# Antibody substitutions against a DNA ligase BRCT domain

The target is the BRCT domain of DNA ligase from Limosilactobacillus reuteri.

Target sequence: NPDSEWNGRRVVLTGKLTEMTRGEAKSWLENHGAKVTESVSKKTDIVIAGADAGSKLTKAQNLGIDVWNEQQFSQAMKEEQ

Starting antibody Fv: VH: QVQLQQPGTDLVKPGASVKLSCKASGYNLTLFLFHWVKQRPGQGLEWIGNISPLLGLINQNEKFKNKATLTVDKSSSTAYMHLSSLTSEDSAVYYCAINYFTRKYWGQGTTLTVSS VL: DIVMTQSQKFMSTSVGDRVSVTCKASQNVDNKVAWYQQKPGQSPKALIYSASRRVSGVPDRFTGSGSGTDFTLTISDVQSEDLTEYFCEQMFDLQRTFGGGTKLEIK

Folding the sequences together gives this model.
Amino acid sequence: NPDSEWNGRRVVLTGKLTEMTRGEAKSWLENHGAKVTESVSKKTDIVIAGADAGSKLTKAQNLGIDVWNEQQFSQAMKEEQ
Amino acid sequence: QVQLQQPGTDLVKPGASVKLSCKASGYNLTLFLFHWVKQRPGQGLEWIGNISPLLGLINQNEKFKNKATLTVDKSSSTAYMHLSSLTSEDSAVYYCAINYFTRKYWGQGTTLTVSS
Amino acid sequence: DIVMTQSQKFMSTSVGDRVSVTCKASQNVDNKVAWYQQKPGQSPKALIYSASRRVSGVPDRFTGSGSGTDFTLTISDVQSEDLTEYFCEQMFDLQRTFGGGTKLEIK
Repeated sequence: NPDSEWNGRRVVLTGKLTEMTRGEAKSWLENHGAKVTESVSKKTDIVIAGADAGSKLTKAQNLGIDVWNEQQFSQAMKEEQ
Repeated sequence: QVQLQQPGTDLVKPGASVKLSCKASGYNLTLFLFHWVKQRPGQGLEWIGNISPLLGLINQNEKFKNKATLTVDKSSSTAYMHLSSLTSEDSAVYYCAINYFTRKYWGQGTTLTVSS
Repeated sequence: DIVMTQSQKFMSTSVGDRVSVTCKASQNVDNKVAWYQQKPGQSPKALIYSASRRVSGVPDRFTGSGSGTDFTLTISDVQSEDLTEYFCEQMFDLQRTFGGGTKLEIK
């Protein structure tokens, strides 16, 4: 998926998802070329935060990294071909 | 799509204060950071800071910490920037902007003129 | 703060030419560089994100390259509407900083 907006993006998943498992989210992202990592850093492009996201959410915003909730991620999945 | 609405102009006197607004529409934007950027003719773009509607976190350029105060009303998706002790150096266009994944949405800017 | 330097404030070019605008970061910013076009009286328009990725709807003649500290925006087959100003921005550090701008002018 070299044409995907997700290709090459560094993504952190955090918190509990309700519409899918974190494994399903990770697989979808990797199938679209994203690199899913466990730690938030300045190299992170986006954090997807479910319920009880905790310290990773705070760190992301203190670093100026965009954070999406599960609904925004689900909408982006639908908009991707 | 995201739309950012800013008033077009404001004319103020030196020493006064002004509160600039940026109303976002088009998406639920509580997790996005509202950025503020200053542009004077010939001096390019300067980042002032950002604010998180969800967490209330403010990150600010040290140059502006005594000049600009950032707030947000998340129920109306409106960000505000209060500029104090205005001088001619504050005359500029002030933009708000939101990053959405691969796109940056800019307001049309508010032209602030500080004149005696 | 990370300083973004666009060493050429003005560049002369002709319609149909290939021109490259450069931007140098004072430290490694990974690929977290965006390029903007700004026409007089208008807000900036994003062209390139992540150093080399074209924003949807931006013509193919705009390409970005580089990583680390050296970044380039290249315009192939310059059109008359491209004769305006271009800025880089680093988004690696919380304290966002912009280059000083490069104005493309008719030769």

The site combines a charged patch (E5, R9, R10, K42, K43, D45) with a stretch from Q61 to N69. Antibody residues are labelled heavy or light and numbered sequentially along each chain; unlabelled residues are the target's. All structures are models, and binding effects are predicted from them rather than measured.

## Heavy L31→H / light F92→Q

Q: Heavy L31 (CDR-H1) touches V67 and N69, its backbone hydrogen-bonding to Q61. Light F92 (CDR-L3) rests on K42. Does this pair strengthen or weaken the complex?

A: It is predicted to weaken it. The Q61 bond disappears, glutamine hardly reaches K42, and neighbouring packing on K43 is lost. Either substitution could be responsible.

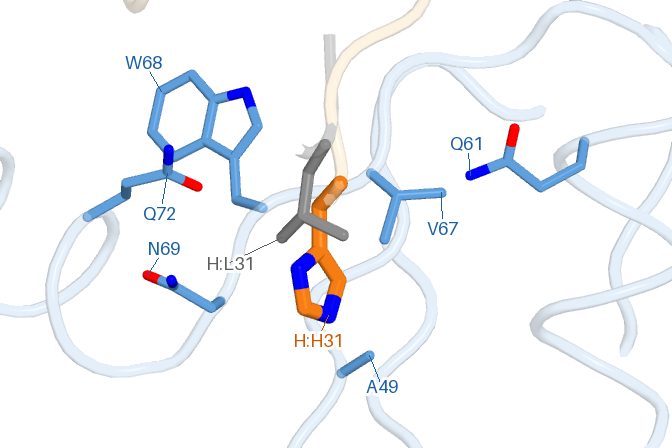
Heavy L31→H near Q61, V67 and N69, with the old side chain gray, the new one orange and target residues blue. Here and below, any dashes link polar atoms that lie close in one sampled model; only those that persist from model to model count as bonds in the text.

## Heavy L31→I / light R53→K

Q: Heavy L31 contacts Q61, V67 and N69; light R53 (CDR-L2) hydrogen-bonds to N7's backbone. Where does this mutant land relative to the best design so far?

A: On par, by prediction. Isoleucine loses N69, but both hydrogen bonds survive, as might be expected of conservative substitutions.

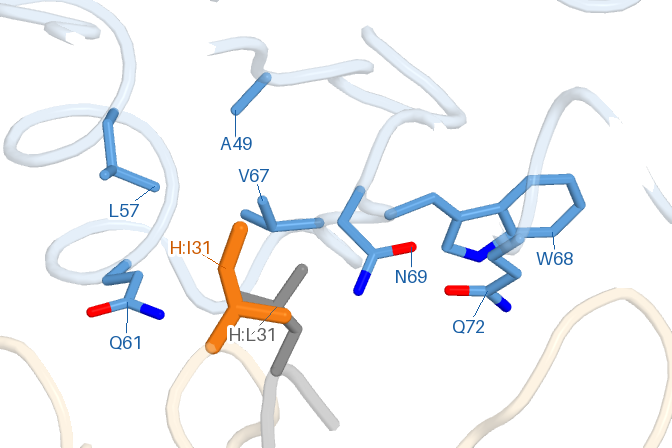
Heavy L31→I near Q61, V67 and N69.

## Heavy L57→Y / light D30→E

Q: Heavy L57 (CDR-H2) lies against Q61. Light D30 (CDR-L1) pairs with R10 and touches K43. Are these substitutions worth keeping?

A: No, predicted binding declines sharply. Tyrosine bonds to I65's backbone and glutamate adds a K43 salt bridge, but light K32 and light F92 stop packing on K43 and K42. The larger side chains may disturb the fit.

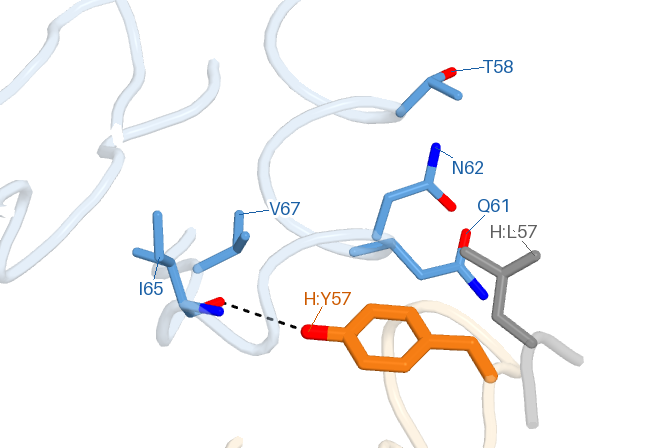
Heavy L57→Y near Q61 and I65.

## Heavy L55→F / light R53→Y

Q: Heavy L55 (CDR-H2) touches Q61, and light R53 bonds to N7's backbone. Is this pair estimated to strengthen, weaken or preserve binding?

A: It preserves it, by this estimate. Phenylalanine reaches V67, while tyrosine trades the hydrogen bond for packing on N7 and G8. Gains and losses apparently balance.

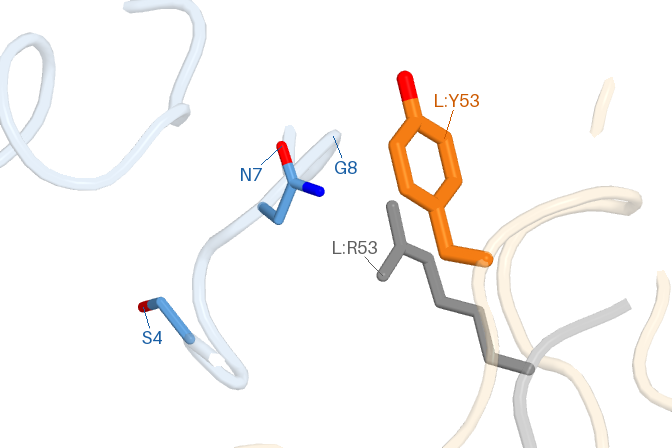
Light R53→Y near S4, N7 and G8.

## Heavy F101→Y / light L94→V

Q: Heavy F101 (CDR-H3) touches E5, W6, R9 and W68, its backbone bonding to R9. Light L94 (CDR-L3) only grazes N62, L63 and G64. Does this mutant improve on the best design so far?

A: Yes, predicted binding improves greatly, and both substitutions carry forward. Tyrosine lies against I46 and W68, valine meets L63, and light R53 gains contacts with E5 and R9. Better seating on hydrophobic residues may explain it, though neither substitution is isolated.

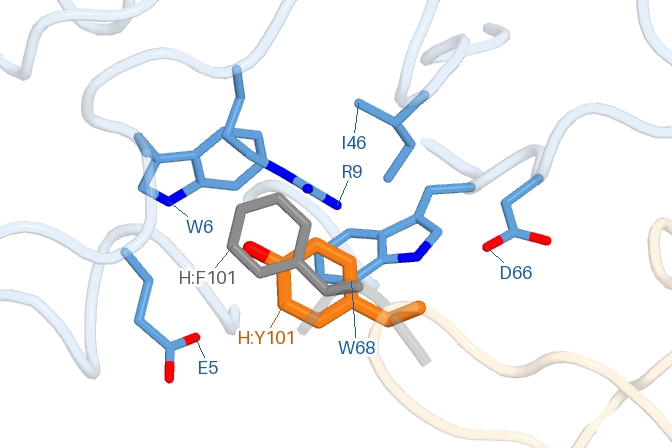
Heavy F101→Y near R9, I46 and W68.

## Heavy Y101→F / light S50→Y

Q: Heavy Y101 sits on I46 and W68; light S50 (CDR-L2) hydrogen-bonds to R9. Does this pair strengthen or weaken the complex?

A: It weakens it, in the model. Phenylalanine keeps both partners and adds W6, while the new tyrosine packs on R9 and bonds to D45 and D66. These richer contacts leave the decline unexplained.

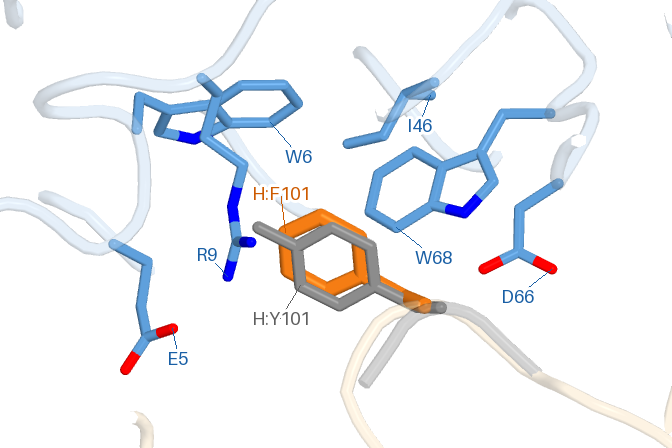
Heavy Y101→F near W6, I46 and W68.

## Light K32→Q / light F92→R

Q: Light K32 (CDR-L1), close to the like-charged R10, forms a salt bridge with D45 and holds K43 through packing and a backbone bond. Light F92 touches K42. Where does this mutant land?

A: Far below the best design so far, by prediction. The model cannot place it with confidence, so new contacts are unknown. Removing D45's charge partner and putting arginine beside K42 are both plausible causes.

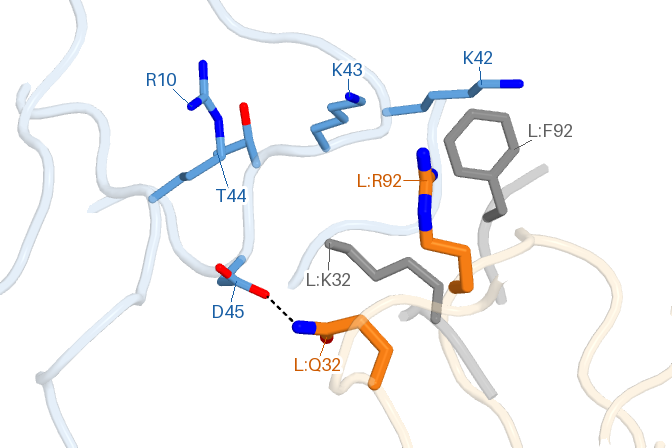
Light K32→Q / light F92→R near K42, K43 and D45.

## Heavy L31→F / heavy T102→L

Q: Heavy L31 now touches L57, V67 and N69 and bonds to Q61. Heavy T102 (CDR-H3) scarcely reaches E5. Are these substitutions worth keeping?

A: Yes, predicted binding improves, and both carry forward. Phenylalanine adds A49 and W68 to the existing contacts. Leucine packs on I46 and D66, its backbone bonding to D66. Together they probably bury more hydrophobic surface.

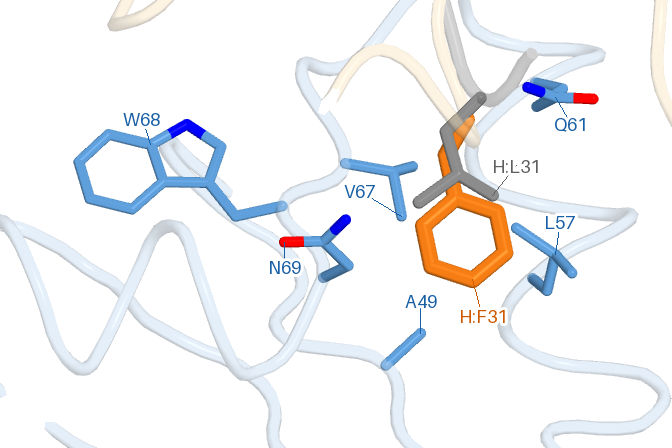
Heavy L31→F near A49, L57, V67 and W68.

## Heavy Y100→L / light Q95→H

Q: Heavy Y100 (CDR-H3) brushes D66 and Q72; light Q95 (CDR-L3) has no consistent partner. What is the estimated effect on binding?

A: Binding is predicted to hold steady. The replacements are just as loosely engaged, suggesting that neither side chain contributes much.

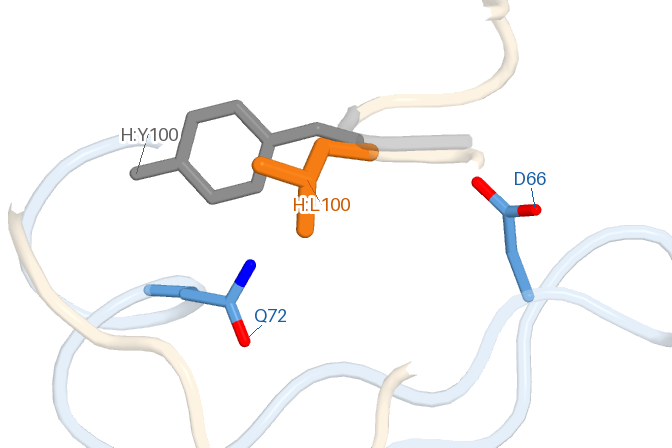
Heavy Y100→L near D66 and Q72.

## Heavy T30→E / light V94→A

Q: Heavy T30 (CDR-H1) touches and hydrogen-bonds to N69. Light V94 rests on N62, L63 and G64. Does this mutant improve on the best design so far?

A: No, predicted binding is on a par. Glutamate keeps the N69 bond and alanine keeps L63, which may be enough.

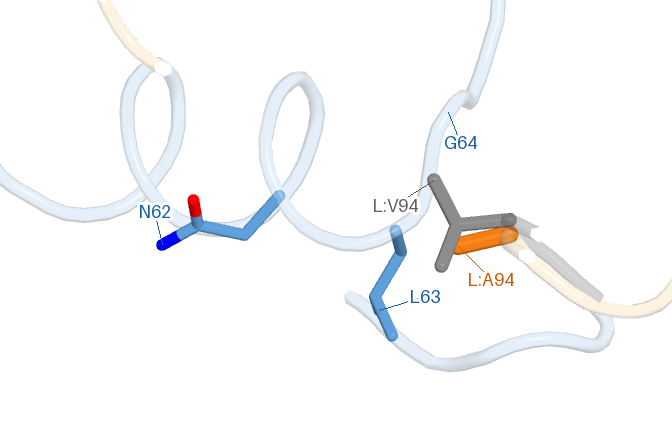
Light V94→A near N62, L63 and G64.

## Heavy Y100→Q / heavy Y101→R

Q: Heavy Y100 grazes D66 and Q72. Heavy Y101 lies against W68 and Q72, bonding to Q72's backbone. Does this pair strengthen or weaken the complex?

A: Neither, by prediction. Glutamine stays peripheral. Arginine packs on W68 and A76, bonds to D66 through its backbone and pairs with E79, perhaps compensating for the lost ring.

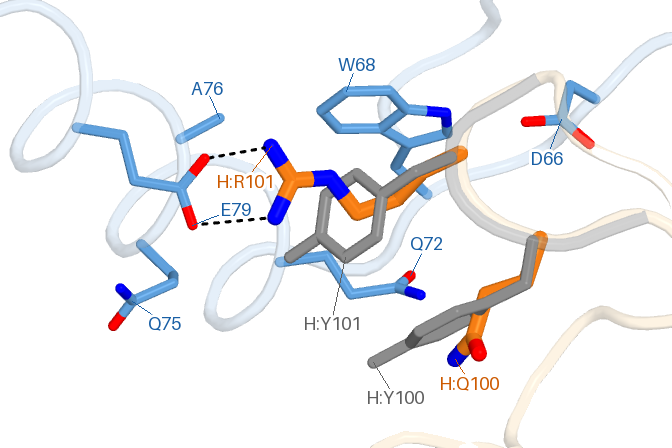
Heavy Y100→Q / heavy Y101→R near D66, W68, A76 and E79.

## Heavy F31→Q / light D93→Y

Q: Heavy F31 covers A49, L57, V67, W68 and N69 and bonds to Q61. Light D93 (CDR-L3) forms a salt bridge with K42. Where does this mutant land?

A: Below the best design so far, in the model. Glutamine retains only N69, and tyrosine touches K42 without balancing its charge. Lost packing and the lost salt bridge may both matter.

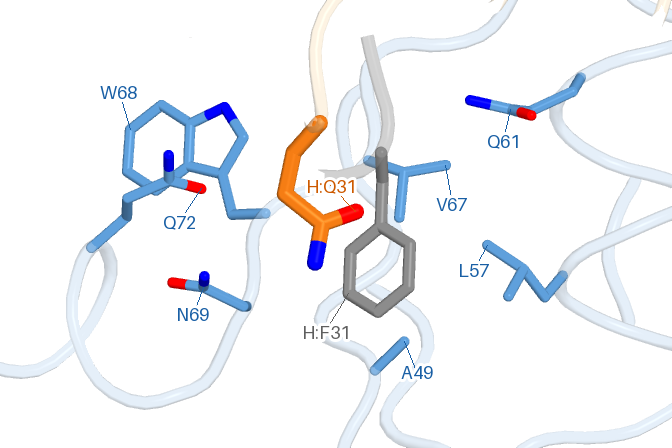
Heavy F31→Q near L57, V67, W68 and N69.

## Heavy N28→A / heavy F31→H

Q: Heavy N28 (CDR-H1) touches Q71 and Q72, while heavy F31 covers the hydrophobic patch around V67. Are these substitutions worth keeping?

A: Not especially; predicted binding barely changes. Alanine makes little contact, but histidine retains V67, N69 and the Q61 bond. Phenylalanine's full reach therefore seems dispensable here, and the earlier histidine mutant may have suffered from its partner substitution or different surroundings.

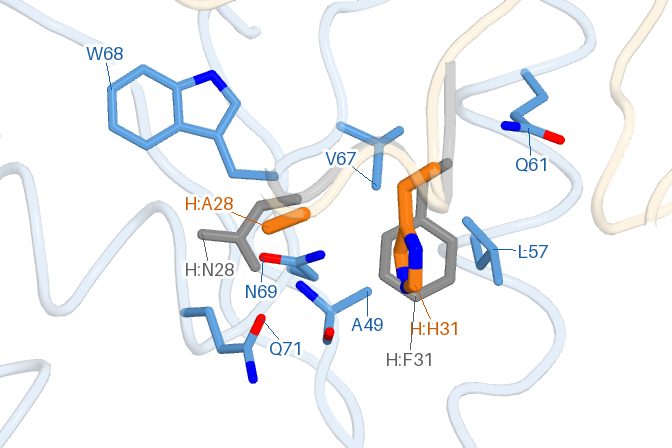
Heavy N28→A / heavy F31→H near Q61, V67, N69 and Q71.

## Heavy N99→R / light R53→H

Q: Heavy N99 (CDR-H3) hardly touches D66. Light R53 now bonds to the S4 and N7 backbones, pairs with E5 and lies against the like-charged R9. What is the estimated effect on binding?

A: A large weakening, by this estimate. Arginine gains a D66 salt bridge, but histidine keeps only an E5 hydrogen bond and R9 packing. The thinner network or crowding near D66 could be responsible.

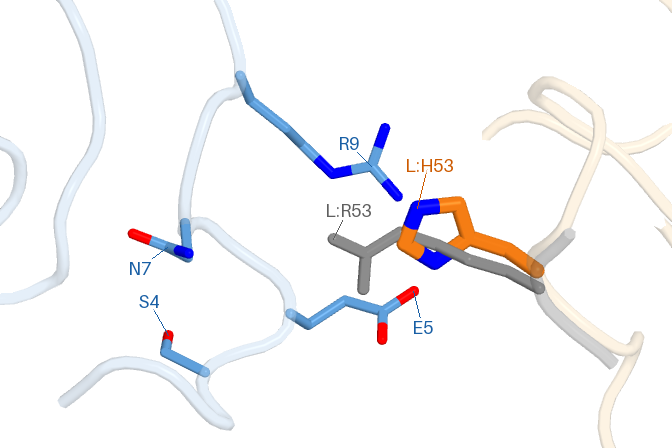
Light R53→H near S4, E5, N7 and R9.

## Heavy L33→I / heavy N59→D

Q: Heavy L33 (CDR-H1) touches Q61, and heavy N59 (CDR-H2) bonds to its backbone. Does this mutant improve on the best design so far?

A: No, predicted binding is level. Isoleucine keeps the packing, while aspartate drops the bond and only brushes N62, suggesting that bond is minor.

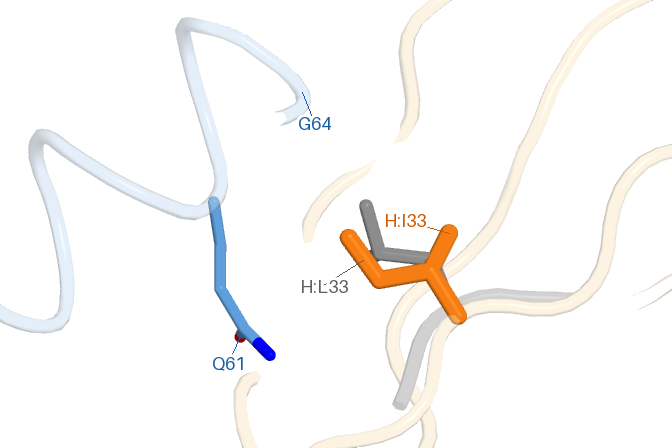
Heavy L33→I near Q61 and G64.

## Heavy N99→K / light F92→N

Q: Heavy N99 barely meets D66; light F92 rests on K42. Does this pair strengthen or weaken the complex?

A: It is predicted to weaken it greatly. Lysine pairs with D66, but asparagine scarcely reaches K42, and CDR-H1 loses contacts with L57, N69 and Q71. A long cation at heavy 99 may disturb the fit, although losing the ring could also contribute.

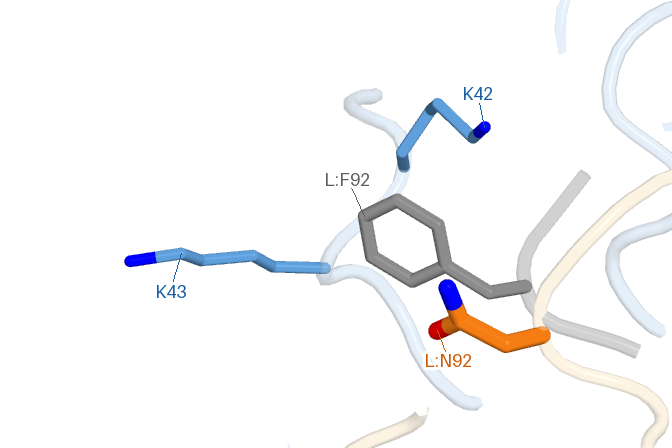
Light F92→N near K42 and K43.

## The resulting design

The overall best carries heavy L31→F / heavy F101→Y / heavy T102→L / light L94→V. Its modelled interface is confident, and it is predicted to bind far better than the start.

Final sequence: VH: QVQLQQPGTDLVKPGASVKLSCKASGYNLTFFLFHWVKQRPGQGLEWIGNISPLLGLINQNEKFKNKATLTVDKSSSTAYMHLSSLTSEDSAVYYCAINYYLRKYWGQGTTLTVSS VL: DIVMTQSQKFMSTSVGDRVSVTCKASQNVDNKVAWYQQKPGQSPKALIYSASRRVSGVPDRFTGSGSGTDFTLTISDVQSEDLTEYFCEQMFDVQRTFGGGTKLEIK

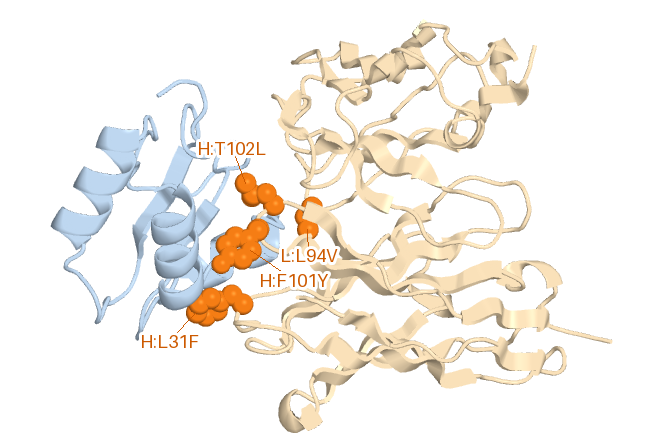
The whole final complex, target pale blue and binder pale orange, with side chains that differ from the start as orange spheres.

## What this target wants

Because substitutions come in pairs, preferences at single positions are inferences. The predictions favor covering the hydrophobic surface: phenylalanine at heavy 31 over L57 and V67, tyrosine at heavy 101 against W68, leucine at heavy 102 on I46, and a small nonpolar residue at light 94 beside L63. Histidine at heavy 31 and arginine at heavy 101 appear tolerable in this setting.

At the charged patch, they favor keeping light D30 opposite R10, light K32 opposite D45, light R53 opposite E5 and light D93 opposite K42. The ring of light F92 also looks useful, since every mutant replacing it fares worse. Heavy 28, 30, 59 and 100 and light 95 seem more permissive.

The predictions discourage long cations at heavy 99 and, less certainly, tyrosine at heavy 57 or light 50. A new salt bridge or hydrogen bond is no guarantee of better predicted binding, so judge it alongside the contacts it displaces.